Scientist: Our target is a LytR/AlgR family response regulator transcription factor from Flavihumibacter, possibly just one domain: MRKDIFISSQNRIIRIKPEDIVLVEATREYRQIKTTSKNYLVHTPIIKLESILYPHGFLRVHRKFIIPISRISHVERKHVFLDDLEIPIGYSFYKNFLKQLDILL

The starting design is an 88-residue minibinder: MSEKELAKEYQEAEEKYDKLFDEYFKVTKKKDMKKLIKEFKKLKKRFKELFKELRKHITDEQWKVAKKLYNIQVSLIEKAIKKLKKLA

Computed backbone of the complex, before any changes:
Amino acid sequence: MRKDIFISSQNRIIRIKPEDIVLVEATREYRQIKTTSKNYLVHTPIIKLESILYPHGFLRVHRKFIIPISRISHVERKHVFLDDLEIPIGYSFYKNFLKQLDILL
Amino acid sequence: MSEKELAKEYQEAEEKYDKLFDEYFKVTKKKDMKKLIKEFKKLKKRFKELFKELRKHITDEQWKVAKKLYNIQVSLIEKAIKKLKKLA
């Protein structure tokens, strides 16, 4: 968690702290990086963005969503909750997602 | 291709991935299982092509992580194909 992320947006290089990232949401055209302050649009392939964020404790839970483990409040009925946000966990992502969590019994 | 074009192509492949797995969990007829095997094989080949192209746009460190993620995705496709072949 010590290396900041730099993105190119609108002819600027913007510094983003991984701990400030709340959610990544993908559309066909954009990957939207939602942070505690501003939202940024990038054209980065989702697998590249996933690879950059994975060492920072982020997991892909859906074809459209990458989330930080640190912001998960709970998981229920194949949805993950990030405070006020309810994010669906895709069918093919669910088993691996649970496996990645360090669940205490 | 440009990184922007690659991002669109990857997202289209991801959309197909999601759709094929939706079908996979619902499929009951052997004819449809055989068709689905063909679609999964096409998708696997497509992800391989896109992943190869990704090499031009990422660092060595990012590549190491991306390869692990790619391998997980391909492994899920391969498991689906294997199960369908048993049932078809």
């Amino acid at each position: 968690m010590r290396k900041d992320i730099f993105i190119s947006s609108q002819n600027r290089i913007i510094r983003i702290k991984p701990e400030d990232i709340v959610l990544v949401e993908a559309t066909r055209e954009y990957r939207q990086i939602k942070t505690t302050s501003k939202n940024y649009l990038v054209h980065t392939p989702i697998i590249k963005l996933e690879s950059i964020l994975y060492p920072h404790g982020f997991l892909r839970v859906h074809r459209k969503f990458i989330i930080p483990i640190s912001r998960i409040s709970h998981v229920e009925r194949k949805h993950v909750f990030l405070d006020d946000l309810e994010i669906p966990i895709g069918y093919s992502f669910y088993k691996n997602f649970l496996k990645q969590l360090d669940i205490l019994l | 291709m440009s990184e922007k074009e690659l991002a669109k192509e990857y997202q289209e492949a991801e959309e197909k991935y999601d759709k094929l797995f939706d079908e996979y969990f619902k499929v009951t007829k052997k004819k449809d299982m055989k068709k689905l095997i063909k679609e999964f094989k096409k998708l696997k080949k497509r992800f391989k092509e896109l992943f190869k192209e990704l090499r031009k746009h990422i660092t060595d460190e990012q590549w190491k992580v991306a390869k692990k993620l790619y391998n997980i995705q391909v492994s899920l496709i391969e498991k689906a194909i294997k199960k369908l072949k048993k049932l078809a």

How does it sit?

Colleague: Every structure and binding outcome here is a prediction from modeling, not a measurement. The binder's first helix runs from target P45 and I47 to Y91 and S92, forming salt bridges with R28, R60 and R63, among others. Its second helix meets target P45, I47 and K48, and its third covers E50, S51, I52 and Y54.

Scientist: Does E14D/F21Y/L69H reduce the predicted affinity?

Colleague: No, it seems to increase. Binder D14 keeps the salt bridge to target R60 and adds packing on R63, while Y21 shifts from target S92 to Y91. H69 trades target S51 for I47 and F93 and hydrogen-bonds to R60. Any of these could help, and all three carry forward.

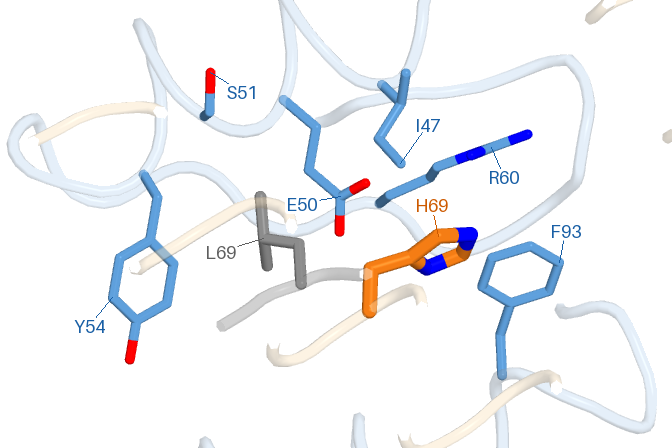
L69H beside target I47, E50, R60 and F93, with the old side chain gray, the new one orange and target residues blue. The close-ups each come from a single predicted structure, whose polar contacts are dashed; a bond that most other predictions lack is treated as absent in the text.

Scientist: Should D14Q/F25Q/H69V bind worse than the best design so far?

Colleague: Yes, it is predicted to be far worse. Neutral Q14 loses the salt bridge to target R60, Q25 leaves Y91, and the small V69 reaches neither F93 nor R60. Losing both links to that arginine may be especially costly.

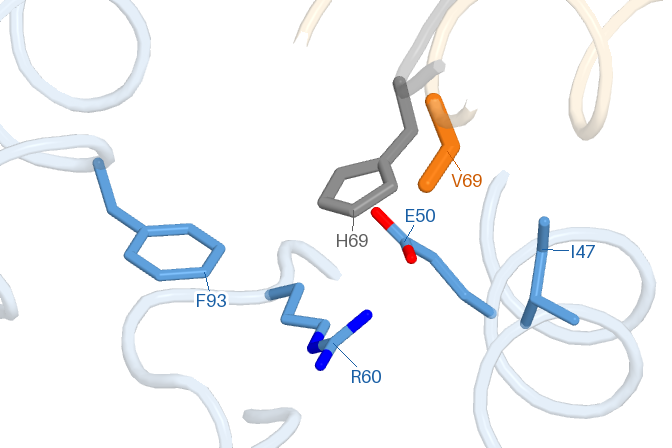
H69V with target I47, E50, R60 and F93.

Scientist: Does A7L/E15R/L54F outperform the best design so far?

Colleague: No, it is expected to underperform badly. No reliable complex emerges, so I can only infer why. Binder A7 and L54 lie against target P45 and I47, where larger groups may not fit, and R15 puts positive charge where glutamate paired with target R28.

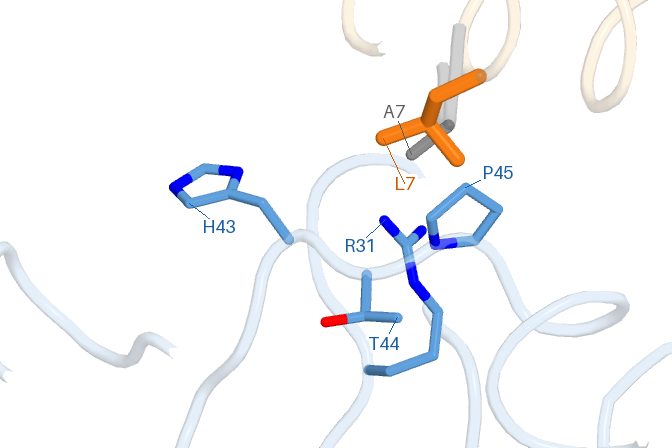
A7L near target H43, T44 and P45.

Scientist: True or false: Q11Y/L54G and the best design so far bind about equally?

Colleague: False, the mutant is predicted to bind worse. Y11 extends its contacts from target T27 and R28 to A26 and K64, but G54 has no side chain to cover I47, and binder H69 loses that residue too. Uncovering this hydrophobic spot plausibly outweighs any gain.

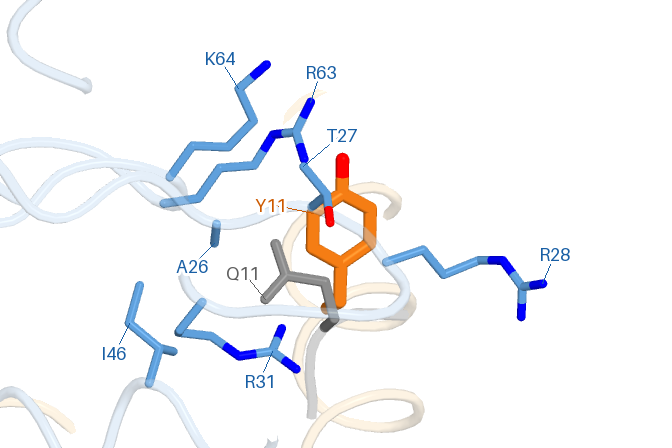
Q11Y among target A26, T27, R28 and K64.

Scientist: Could D18E/H57D/I72Q weaken the interaction?

Colleague: Unlikely, the prediction stays similar. E18 preserves the salt bridge to target R63, and D57 keeps a backbone hydrogen bond to K48. Q72 swaps packing on target N96 for a hydrogen bond to the S92 backbone. The mutations are not kept.

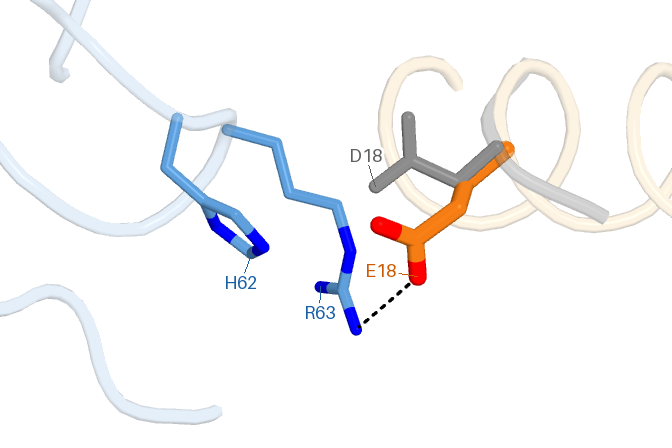
D18E beside target H62 and R63.

Scientist: Does H57F/I58V/H69F lower the affinity?

Colleague: No, modeled affinity rises, and this becomes the best design so far. F57 and V58 maintain the contacts with target K48. F69 gives up target I47, F93 and the R60 hydrogen bond, lying against E50 and Y54 instead. Pairing aromatic rings may be favorable, though no mutation is isolated.

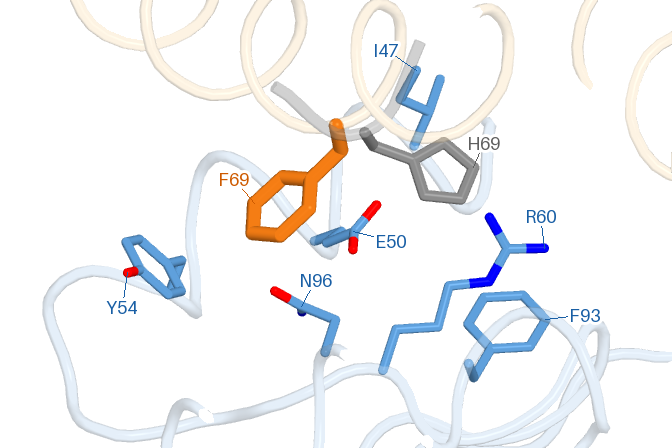
H69F with target I47, E50, Y54, R60 and F93.

Scientist: Would you expect L6I/F69M to bind worse?

Colleague: Yes, the prediction is worse. I6 still touches target P45, and M69 still touches E50 and Y54, so the contacts alone don't explain it. Perhaps flexible methionine fits the tyrosine less well than a flat ring does.

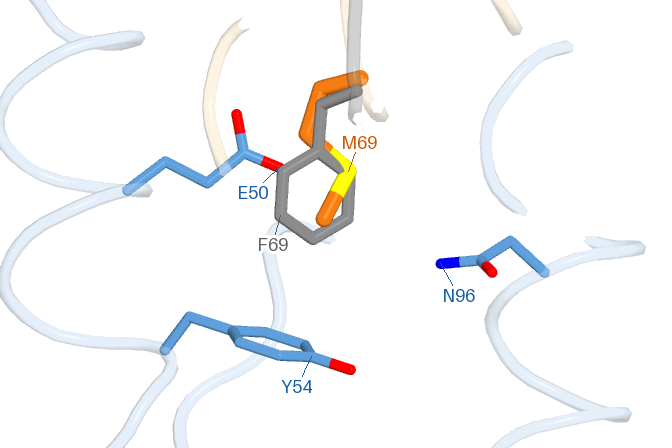
F69M near target E50, Y54 and N96.

Scientist: Does K8A/L54F/F69L beat the best design so far?

Colleague: No, its computed binding is much poorer. A8 loses the salt bridge to target E29. F54 keeps target I47 but moves from P45 to K48, while binder A66 loses I47, which may reflect crowding. L69 keeps its partners but has no ring.

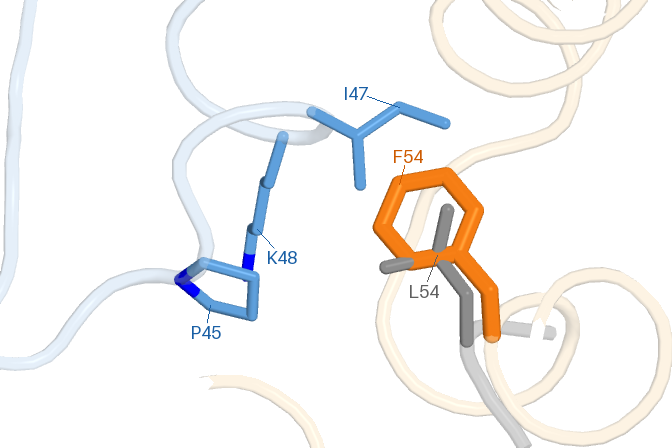
L54F against target P45, I47 and K48.

Scientist: Is it true that Y10I/D14Q leaves binding about equal?

Colleague: No, it is predicted to be far weaker, with no dependable placement on the target. Binder Y10 had covered target I47, and D14 had paired with R60. A shorter side chain at one and a lost charge at the other could undermine both anchors.

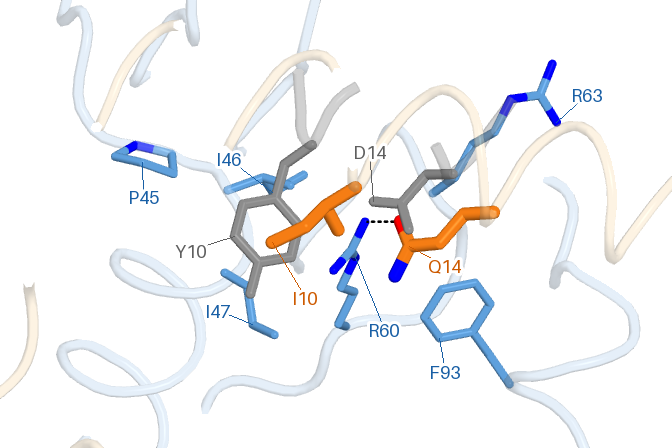
Y10I and D14Q near target I47, R60 and R63.

Scientist: Could E15D/Y21F/F57Q weaken binding?

Colleague: Yes, the predicted loss is large. The shorter D15 pairs with target R63 instead of R28. F21 still meets target Y91, without its hydroxyl, and Q57 keeps the backbone bond to K48. A few contacts even appear elsewhere, so the size of the drop is unexplained.

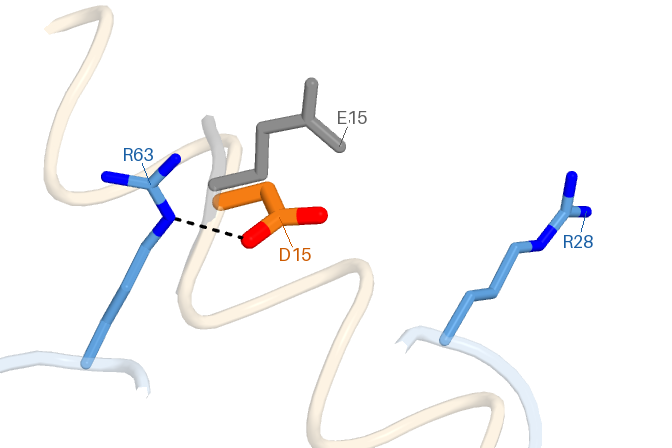
E15D with target R28 and R63.

Scientist: Does Q11T/Y17R cost any affinity?

Colleague: No, the modeling indicates a gain, so both mutations are kept. T11 only grazes target R28, where glutamine packed. R17 replaces packing on target S92 with a hydrogen bond and reaches F93. Binder Q73 also gains hydrogen bonds to S92, and I72 meets target N96. These additions may outweigh the repulsion between R17 and nearby target R60.

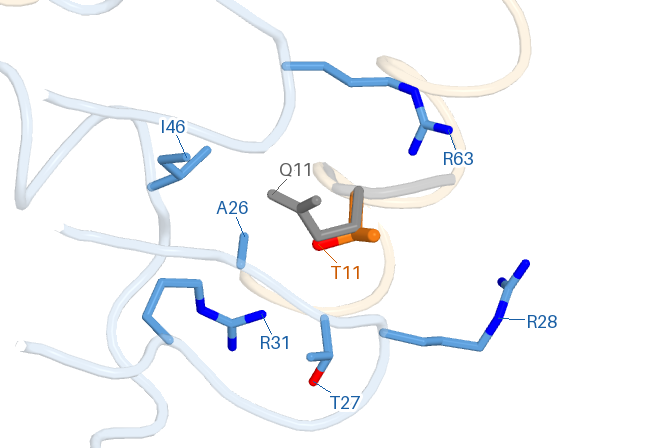
Q11T near target T27, R28 and R31.

Scientist: Should E15V/F25W bind worse than the best design so far?

Colleague: No, it should be about the same, so the design stays unchanged. V15 packs on target R63 as glutamate did, and W25 on Y91 as phenylalanine did. Binder E15 has no salt bridge in this design, which may make its charge dispensable.

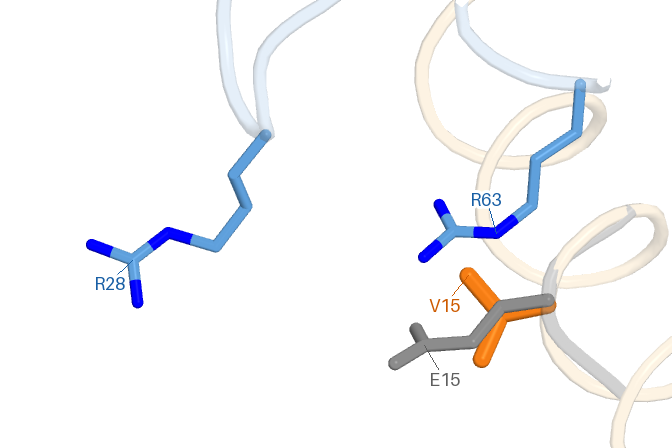
E15V beside target R28 and R63.

Scientist: Does D14R/Y21T/A66P come out ahead?

Colleague: No, it falls far behind in the prediction and finds no convincing pose. R14 would face target R60 and R63 with a like charge, and T21 removes the ring that met Y91. Proline could also distort the third helix where binder A66 touches target I47.

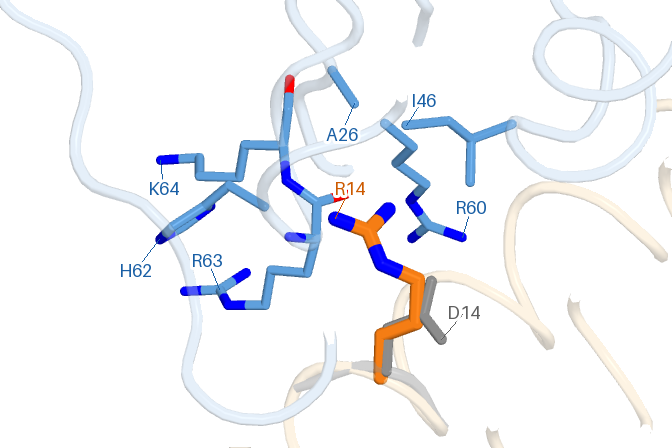
D14R, laid onto the earlier design's pose, near target R60 and R63.

Scientist: True or false: R17A/A66L matches the best design so far?

Colleague: False, it is expected to bind far worse. A17 loses the contacts with target S92 and F93. L66 keeps target I47 and adds S51, but binder V65 loses S51, Q62 slips from I52 to S51, and L6 leaves P45. The extra bulk may be displacing its neighbors.

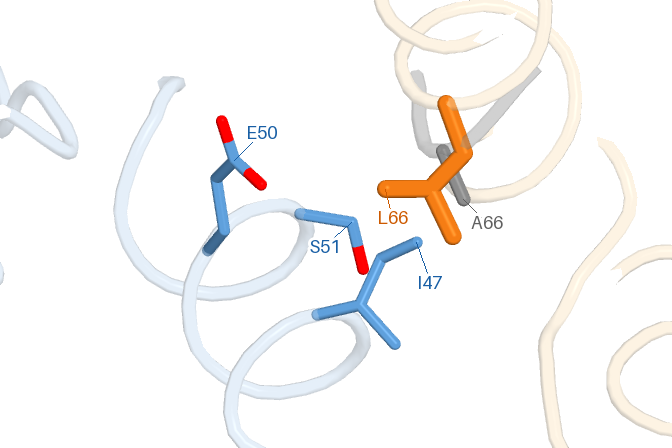
L66 from the A66L mutation among target I47, E50 and S51.

Scientist: Might E3Q/L6Y/E15L weaken the interaction?

Colleague: Probably not, as computed binding stays similar. Q3 turns a salt bridge with target K48 into a hydrogen bond, Y6 still covers P45, and L15 only brushes R28 and R63. These positions seem to allow some variety, but the mutant is not kept.

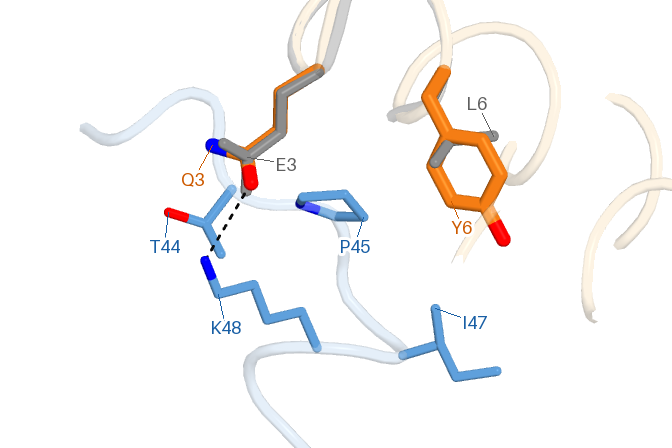
E3Q and L6Y near target P45 and K48.

Scientist: Does D14G/F57M/Q62R reduce affinity?

Colleague: Yes, predicted affinity drops sharply, and the model cannot settle on a complex. Glycine removes the acid facing target R60 and may loosen the first helix. M57 alters a residue whose backbone bonded to target K48, and R62 brings a charge to where glutamine touched hydrophobic I52.

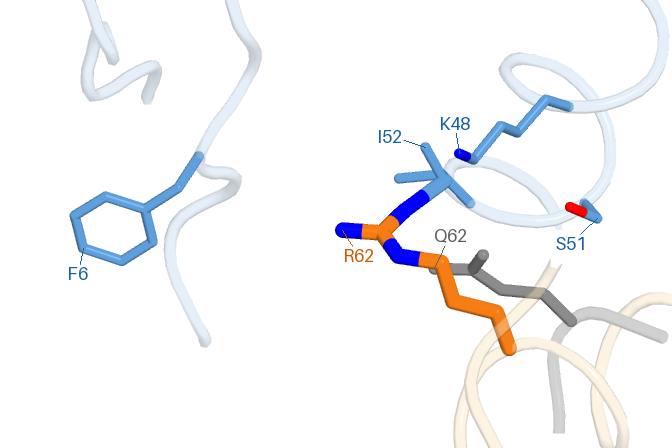
Q62R near target K48, S51 and I52.

Scientist: Should Y21K/F51W/F69L bind worse than the best design so far?

Colleague: Yes, the prediction is worse. K21 hardly reaches target Y91, L69 keeps E50 but loses Y54, and W51 gives up a faint contact with I47. Binder A66, I72 and Q73 also each lose a contact. Parting from both target tyrosines is a plausible cause.

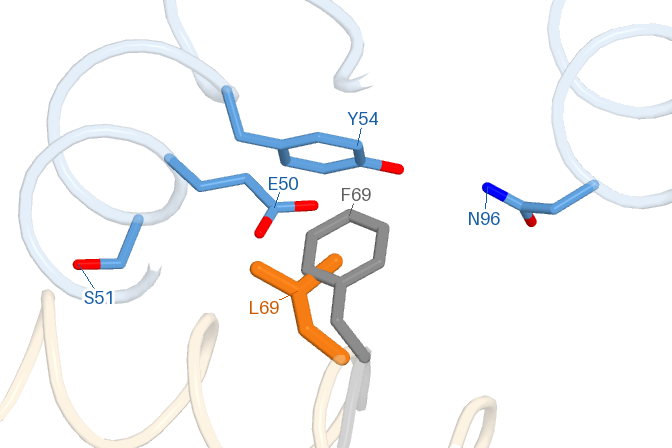
F69L near target E50, S51 and Y54.

Scientist: Which design is best overall?

Colleague: The one carrying Q11T/E14D/Y17R/F21Y/H57F/I58V/L69F relative to the start. It is predicted to bind far better than the starting design, with a confidently modeled interface: MSEKELAKEYTEADEKRDKLYDEYFKVTKKKDMKKLIKEFKKLKKRFKELFKELRKFVTDEQWKVAKKFYNIQVSLIEKAIKKLKKLA

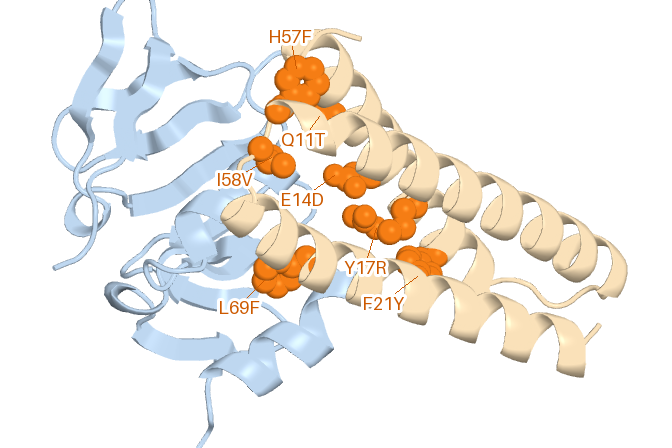
The final complex, with the target pale blue, the binder pale orange and side chains that differ from the start as orange spheres.

Scientist: What does this target want from a binder?

Colleague: The mutations always come in groups, so single-position preferences are inferences. The predictions favor acids facing the target's arginines: binder D14 against R60, and aspartate or glutamate at 18 against R63. Every mutant that removes the acid at 14 fares far worse.

They also favor a close hydrophobic fit over target P45 and I47, from binder A7, Y10, L54 and A66, and aromatic rings against the target's tyrosines: Y21 and F25 or W25 at Y91, and F69 at Y54. Binder R17 and Q73 supply hydrogen bonds to target S92, while the backbone at 57 holds K48.

Binder positions 3, 6, 15 and 72 accept some changes, although arginine and aspartate at 15 appear only in much poorer mutants. The predictions argue against a neutral or positive residue at 14, extra bulk at 7, 54 or 66, glycine at 54, proline at 66, alanine at 17, and giving up the rings at 10, 21 or 69.